# Fitting a nanobody to a plasmid maintenance system killer protein

The target, plasmid maintenance system killer from an unclassified Aureimonas: MDIASIRHKALQDFAQTGRSKGLPGNLVGRLRNMLAYLNAIVTTEELKLPPNFGAHQLGGDRAGIWSLTLTKNWRMTFCINEALEIEDLDLEDYH

The starting nanobody: DVQLQASGGGSVQAGGSLRLSCVASQNLSDFSSVGWYRQVPGSQRERVALIWRTIIFYAGSVEGRFTISRDNAKNSIYLQMNNLKPEDSAVYYCRAQTLLYYWGQGTQVTVSS

This is the structural model for those sequences.
Amino acid sequence: MDIASIRHKALQDFAQTGRSKGLPGNLVGRLRNMLAYLNAIVTTEELKLPPNFGAHQLGGDRAGIWSLTLTKNWRMTFCINEALEIEDLDLEDYH
Amino acid sequence: DVQLQASGGGSVQAGGSLRLSCVASQNLSDFSSVGWYRQVPGSQRERVALIWRTIIFYAGSVEGRFTISRDNAKNSIYLQMNNLKPEDSAVYYCRAQTLLYYWGQGTQVTVSS
Repeated sequence: MDIASIRHKALQDFAQTGRSKGLPGNLVGRLRNMLAYLNAIVTTEELKLPPNFGAHQLGGDRAGIWSLTLTKNWRMTFCINEALEIEDLDLEDYH
Repeated sequence: DVQLQASGGGSVQAGGSLRLSCVASQNLSDFSSVGWYRQVPGSQRERVALIWRTIIFYAGSVEGRFTISRDNAKNSIYLQMNNLKPEDSAVYYCRAQTLLYYWGQGTQVTVSS
């Protein structure tokens, strides 16, 4: 699934260059695997296949936004557009 | 620098079998995903089979006929293609992913009716 935009600057640099500066060091391996997965999938239903991702859509004012669990305190969030592209990929601290 | 060398393509009659191989220049455990893609002229490259960690994906058109596997000791990724159909004719590419995508050279598969 194509990643059309990334909101988090350090995550954008990481995805484009492999440089992990500005990212929590304990997340780098998980981010690498999760980014590889998002790029490799073709359908929205495949988001739910990894058992540890906790893939779900948010509600309320954030309805339709997808959330994946990186750790207890960190989430990766994004939208999927009508062309099945990932948009506004972001890294959120839930502490 | 990651290099992938794909081989095993060729010409077969419909109903036949081929096994594609792809040798990586480093340990397969270094990759988040490894897989096979194919492309016919005038079409976009499509995912045929993928291993992401322990999860395996197949395109619906090849499910039950193709098997992806890997041998970490040989740094090799395989695609066993059984009961081949003319629609399977394409250039097949192996791909490995860390942070970047690494593509092998294509190997041609031609299935005669």

The site centres on the target helix from Arg32 to Ala40, where small Ala36 and Ala40 lie among Asn33, Leu35, Tyr37 and Asn39. Target Phe14 flanks it on one side, and Val42, Glu46, Leu49, Pro50 and Phe53 on the other.

Mutations are always in the binder, and numbering runs sequentially along each chain, with no antibody scheme. Every structure and binding effect here is computed, not measured.

## The CDR loops along the central helix

Q: What happens when Val34 to Leu in CDR1 joins Thr98 to Ser and Tyr101 to Gly in CDR3?

A: Predicted binding is weaker. Val34 has no lasting target contact, Thr98 grazes target Arg32 and Ala36, and Tyr101 hydrogen-bonds to target Asn39. The variant cannot be placed reliably, and no single mutation can be blamed.

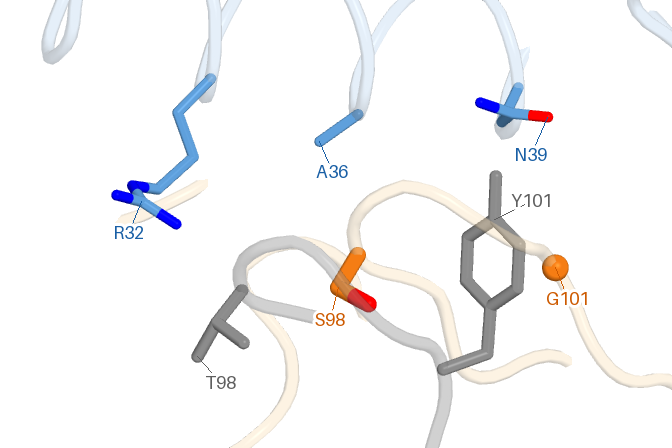
Thr98 to Ser and Tyr101 to Gly near target Arg32, Ala36 and Asn39, with old side chains gray, new ones orange and target residues blue. Throughout, dashed lines are the polar contacts of just the one model drawn; only those that persist from model to model count as bonds in the text.

Q: How does Trp52 to Gln in CDR2 fare?

A: It ranks worse. Trp52 hydrogen-bonds to the backbone of target Asn33 and lies against Ala36, Tyr37, Pro50 and Phe53. The variant's position is uncertain, but polar glutamine probably suits this largely hydrophobic patch poorly.

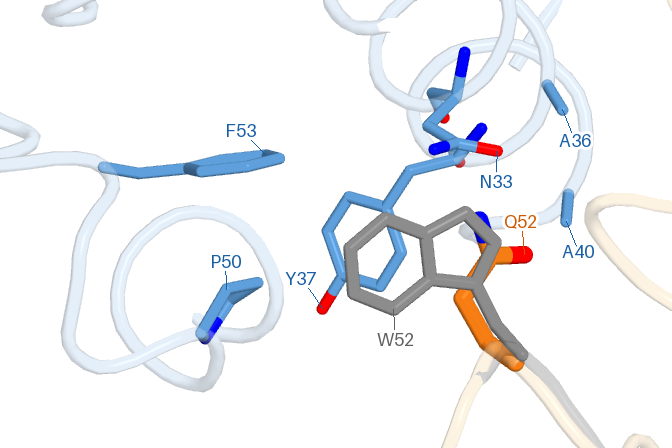
Trp52 to Gln, overlaid on the earlier pose, near target Asn33, Tyr37, Pro50 and Phe53.

Q: What about Leu99 to Phe with Leu100 to Val, both in CDR3?

A: Computed binding goes down. Leu99 rests against target Phe14, Gly18 and Arg32, while Leu100 only brushes target Gln16. No dependable complex emerges to show what their replacements do.

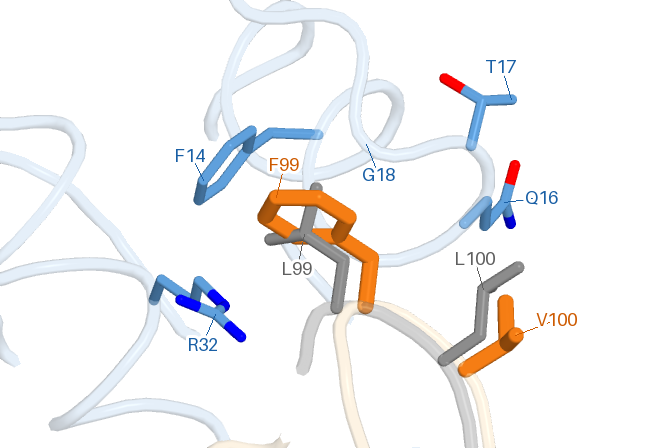
Leu99 to Phe and Leu100 to Val near target Phe14, Gln16 and Arg32.

Q: And Leu99 to Phe alone?

A: This also ranks worse, so the phenylalanine is enough to cause a loss. Its placement is unresolved, but a rigid ring may fit less well than leucine between target Phe14 and Arg32.

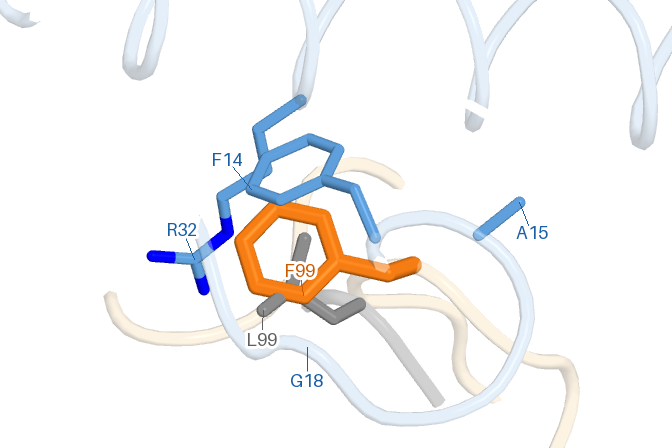
Leu99 to Phe beside target Phe14, Ala15, Gly18 and Arg32.

Q: What does Gln97 to Phe in CDR3 do?

A: The variant is predicted to bind more tightly and becomes the best design so far. Glutamine touches target Ala36, whereas phenylalanine also reaches Asn39 and Ala40. Alanine side chains offer an amide no hydrogen bonds, so a nonpolar partner plausibly suits them better. Nearby, binder Tyr37 replaces binder Arg47 in bonding to the backbone of target Ala40.

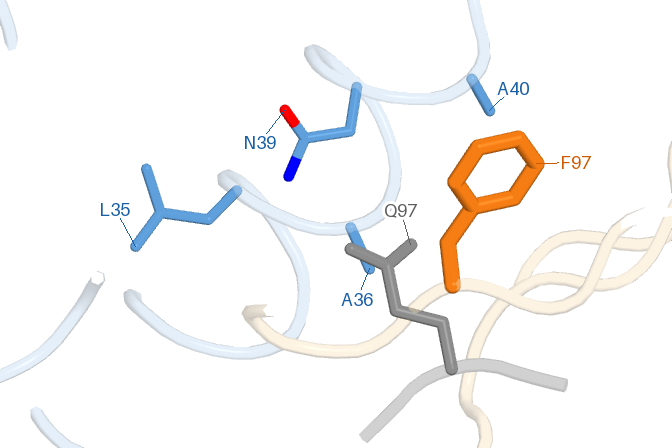
Gln97 to Phe against target Leu35, Ala36, Asn39 and Ala40.

## The flanks of the helix

Q: With Phe97 in place, what follows from Leu50 to Gly and Phe57 to Asn in CDR2?

A: Predicted binding is far weaker. Leu50 contacts target Tyr37 and Ala40, and Phe57 covers target Tyr37, Leu49 and Pro50. The variant has no trustworthy placement, but removing so much hydrophobic surface at once is a likely cause.

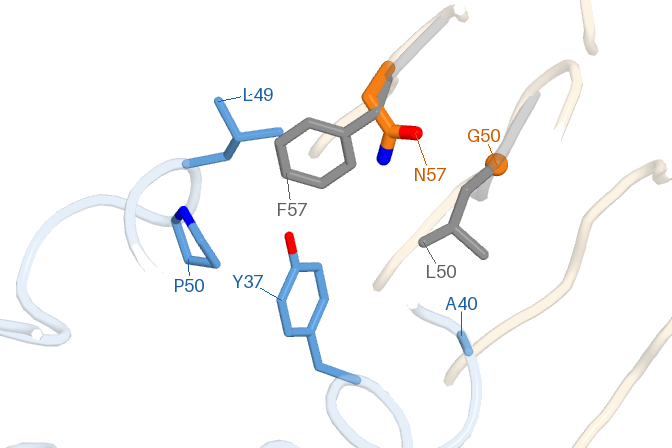
Leu50 to Gly and Phe57 to Asn, overlaid on the earlier pose, near target Tyr37, Ala40, Leu49 and Pro50.

Q: Suppose Leu50 to Gly comes with Leu99 to Ile and Leu100 to Asn instead?

A: This ranks far worse. Leu99 now sits against target Phe14, Ala15, Arg32 and Leu35, with Leu100 skimming target Ala15 and Gln16. Together with the loss of Leu50, the step may disturb both flanks, though the complex is too uncertain to tell.

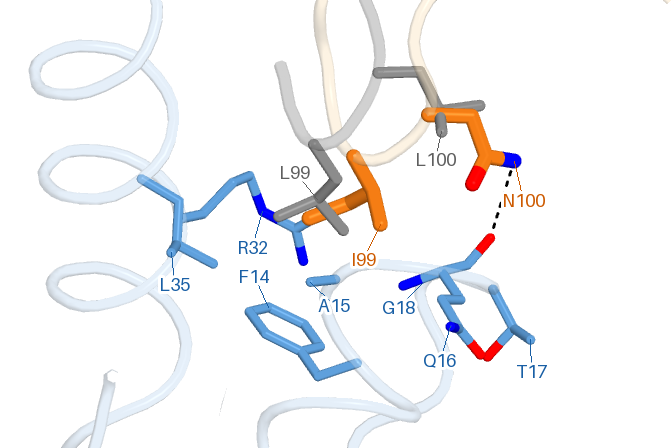
Leu99 to Ile and Leu100 to Asn near target Phe14, Ala15, Gln16 and Leu35.

Q: How does Phe57 to Met compare?

A: Computed binding is about the same, and Phe57 stays. Methionine keeps target Tyr37 and Leu49 and trades Pro50 for Glu46, while binder Ile55 picks up target Pro50. A flexible hydrophobic chain seems able to stand in for the ring in this design.

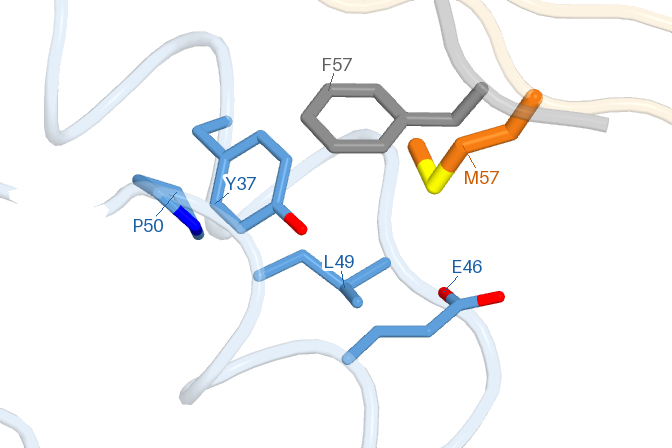
Phe57 to Met beside target Tyr37, Glu46, Leu49 and Pro50.

Q: What is the effect of Leu100 to Lys?

A: Computed binding goes down sharply. Leu100 makes only glancing contact with target Ala15 and Gln16, and the lysine variant finds no convincing position. The new charge or a changed loop shape could matter, but the contacts do not explain so large a loss.

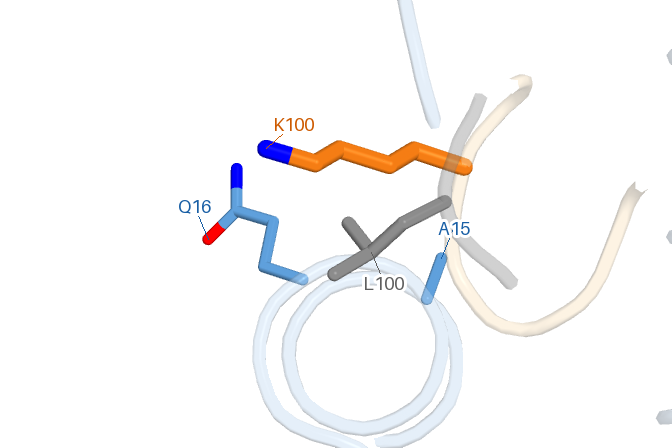
Leu100 to Lys, overlaid on the earlier pose, near target Ala15 and Gln16.

## Around target Asn33 and Ala36

Q: Where does Arg53 to Asn in CDR2 leave the design?

A: It is predicted to bind more weakly. The long arginine leans on target Asn33, which the shorter asparagine hardly reaches. Binder Tyr101 also loses hydrogen bonds to target Asn39 and the Met1 backbone, so the cause may not be purely local.

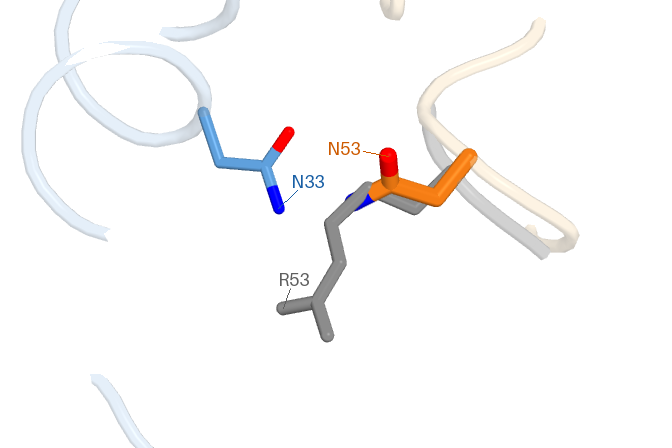
Arg53 to Asn beside target Asn33.

Q: What comes of pairing Thr98 to Leu with Leu99 to Val?

A: The pair ranks far worse. Thr98 lightly touches target Leu35, Ala36 and Asn39, next to Leu99's seat on target Phe14. Valine may be too short for that seat, or Leu98 too bulky, but there is no reliable structure to decide.

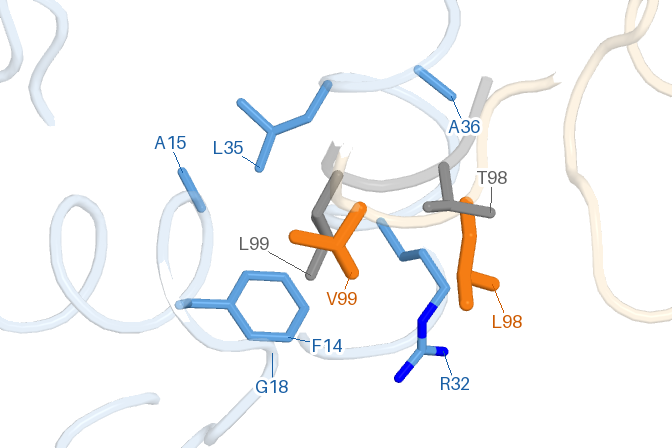
Thr98 to Leu and Leu99 to Val near target Phe14, Arg32, Leu35 and Ala36.

Q: What about Ser32 to Thr in CDR1, together with Leu50 to Phe and Tyr101 to Asn?

A: Predicted binding is essentially unchanged, and none is kept. Thr32 retains the hydrogen bond to target Asn33 and adds packing on Asn33 and Ala36. Phe50 holds target Ala40 but loses Tyr37, and Asn101 scarcely meets target Asn39. Gains and losses may cancel.

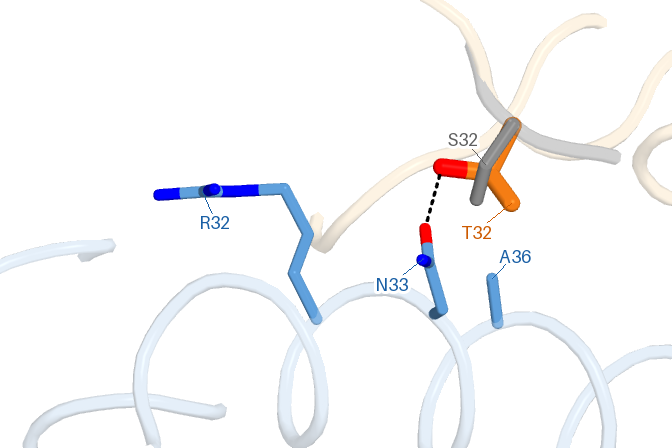
Ser32 to Thr beside target Arg32, Asn33 and Ala36.

Q: What does Thr98 to Ser do by itself?

A: Predicted binding is much weaker. The mutation removes just a methyl group from a residue that skims target Leu35, Ala36 and Asn39, yet no clear binding position remains. Direct contacts do not account for this.

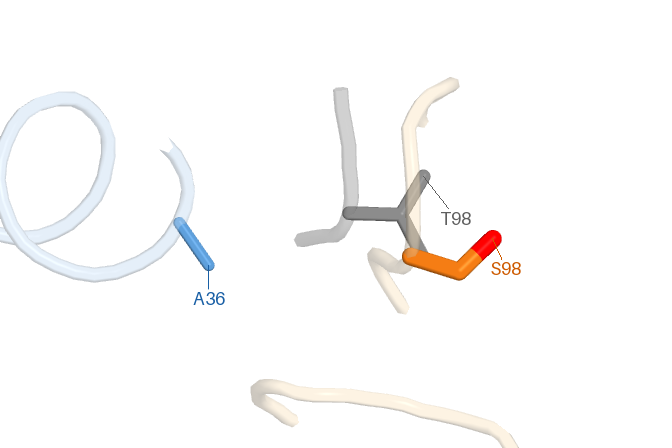
Thr98 to Ser beside target Ala36.

Q: How do Ser33 to Val in CDR1, Trp52 to Leu and Arg53 to Asn fare together?

A: Computed binding goes up, and all three enter the best design so far. Val33 meets target Ala36 as serine does, but with a nonpolar surface. Leu52 gives up target Asn33 and Phe53 while keeping Tyr37 and Pro50, which suggests that hydrophobic character matters more here than the large ring. Asn53 again hardly reaches target Asn33. Since it ranks worse alone, its companions probably offset or alter its effect.

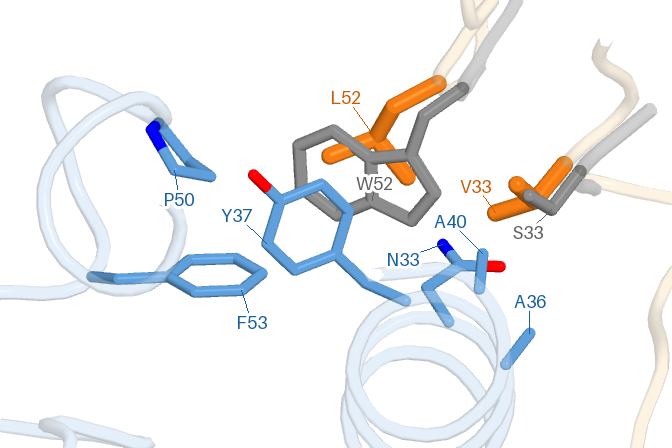
Trp52 to Leu and Ser33 to Val near target Asn33, Ala36, Tyr37 and Pro50.

Q: On that design, what follows from Ile55 to Leu in CDR2 with Thr98 to Ser?

A: The pair ranks better and is carried forward. Residue 55 only grazes target Pro51 before and after, and Ser98 stays in faint contact with the central helix, so the contacts leave the gain unexplained. Given its earlier large loss, Ser98 appears to depend on context, whether Leu55 or the mutations just adopted.

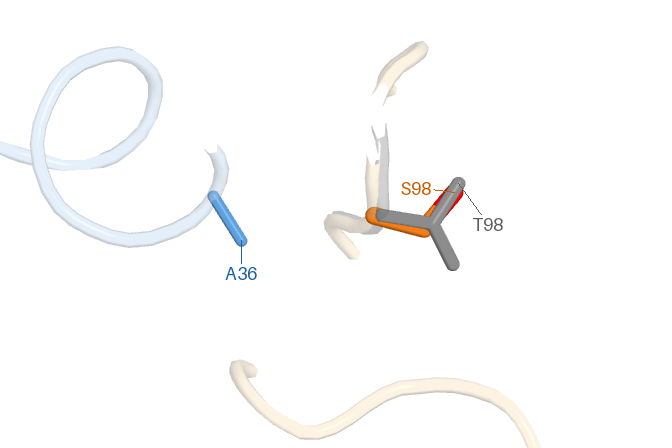
Thr98 to Ser near target Ala36.

## From the helix face to target Pro50

Q: What does Phe57 to Met do in these surroundings?

A: Now predicted binding is weaker, and Phe57 stays. Methionine holds target Tyr37 and Leu49 but leaves Pro50 to binder Leu55. The same mutation is neutral in the earlier design, so the ring may matter more once Trp52 is gone from this patch.

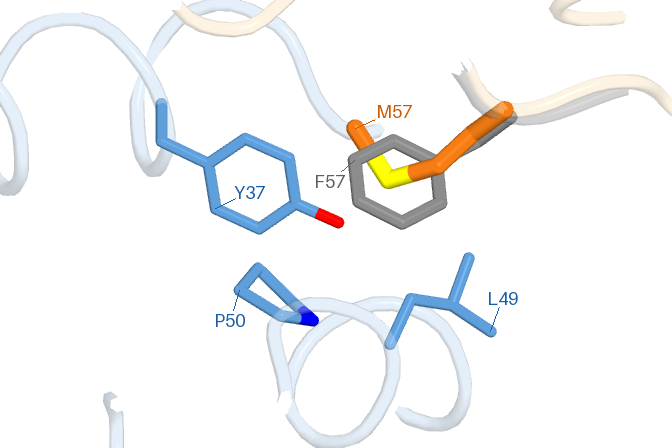
Phe57 to Met beside target Tyr37, Leu49 and Pro50.

Q: What happens with Ser32 to Gln and Tyr101 to Gly?

A: The design is predicted to bind more tightly, and both are kept. Gln32 exchanges serine's hydrogen bond to target Asn33 for packing along Arg32 and Asn33. Gly101 abandons tyrosine's bond to target Asp2 and its contact with Asn39, while binder Val33 spreads onto target Tyr37 and Ala40. CDR1 may sit more snugly on the helix, but neither mutation can be credited alone.

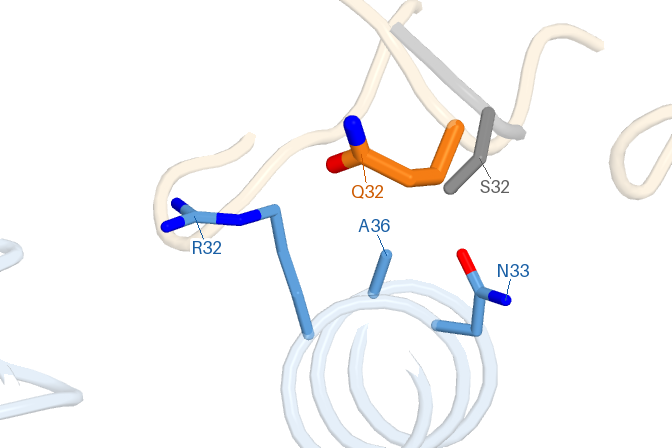
Ser32 to Gln beside target Arg32, Asn33 and Ala36.

Q: How does Phe97 to Ala fare?

A: It ranks better and becomes the best design so far. Alanine touches the same target Ala36, Asn39 and Ala40 as the ring, perhaps letting the helix approach more closely. In the framework, binder Tyr37 gains a hydrogen bond to target Glu46, and binder Arg47 reaches target Leu49. Leu50 lets go of target Ala40, and Phe57 of target Tyr37.

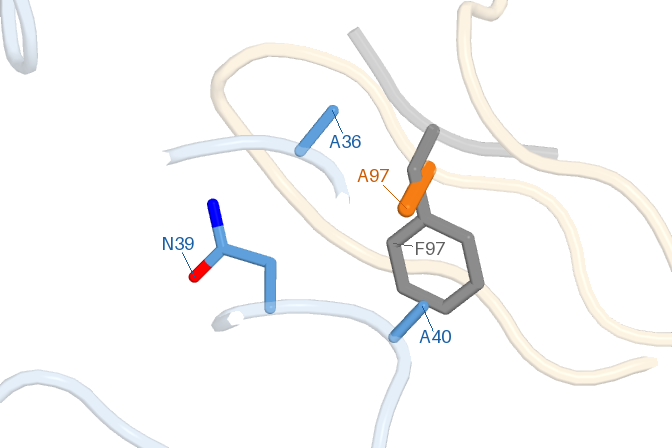
Phe97 to Ala against target Ala36, Asn39 and Ala40.

Q: What results from Phe57 to Ile with Ser98 to Val?

A: Computed binding goes down steeply, and neither is kept. Phe57 lies on target Leu49 and Pro50, and the Ser98 backbone hydrogen-bonds to target Asn39. Both replacements branch close to the backbone and might distort these contacts, but the variant cannot be positioned with confidence.

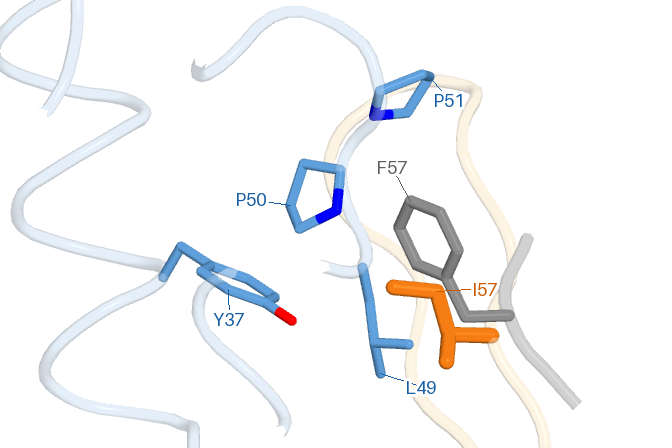
Phe57 to Ile near target Tyr37, Leu49, Pro50 and Pro51.

## The whole interface

The best design overall comes from the Phe97 to Ala step and ranks far better than the start. It carries Gln32, Val33, Leu52, Asn53, Leu55, Ala97, Ser98 and Gly101, and its complex is modelled with confidence.

Its sequence: DVQLQASGGGSVQAGGSLRLSCVASQNLSDFQVVGWYRQVPGSQRERVALILNTLIFYAGSVEGRFTISRDNAKNSIYLQMNNLKPEDSAVYYCRAASLLGYWGQGTQVTVSS

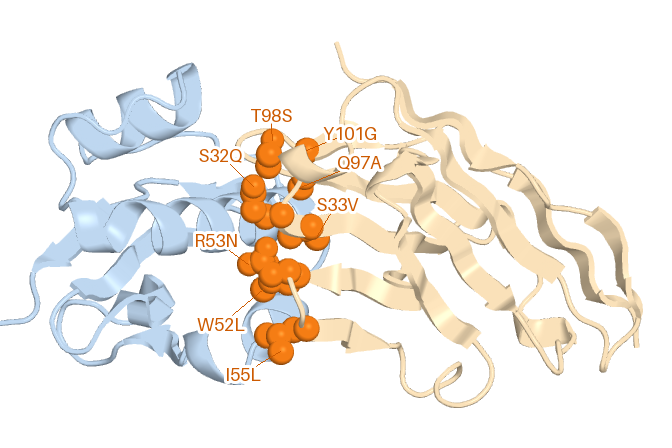
The final complex, with the target pale blue, the binder pale orange and side chains that differ from the start as orange spheres.

The predictions favor compact nonpolar side chains over target Ala36 and Ala40. The clearest case is binder position 97, where Phe outranks Gln and Ala later outranks Phe. Val33 covers the same face, with Gln32 and Asn53 meeting target Asn33, although these three arrive only in combinations.

Hydrophobic side chains are favored on both flanks: Leu99 against target Phe14 and Leu35, Leu52 against target Pro50 and Phe53, and Phe57 against target Leu49 and Pro50. Target Asn39 takes hydrogen bonds from binder Arg95 and the backbone of Ser98 and Leu99, without a tyrosine at 101. The framework contributes too, with binder Tyr37 bonding to target Glu46 and the Ala40 backbone, and joining binder Gln44 and Trp103 around target Val42.

The predictions argue against Gln at 52, Phe at 99, Lys at 100, and stripping the hydrophobic side chains from 50 and 57 together. Every step that replaces Leu99 or Leu100 ranks worse. Positions 53, 57 and 98 call for care, because the same mutation fares differently as the rest of the binder changes.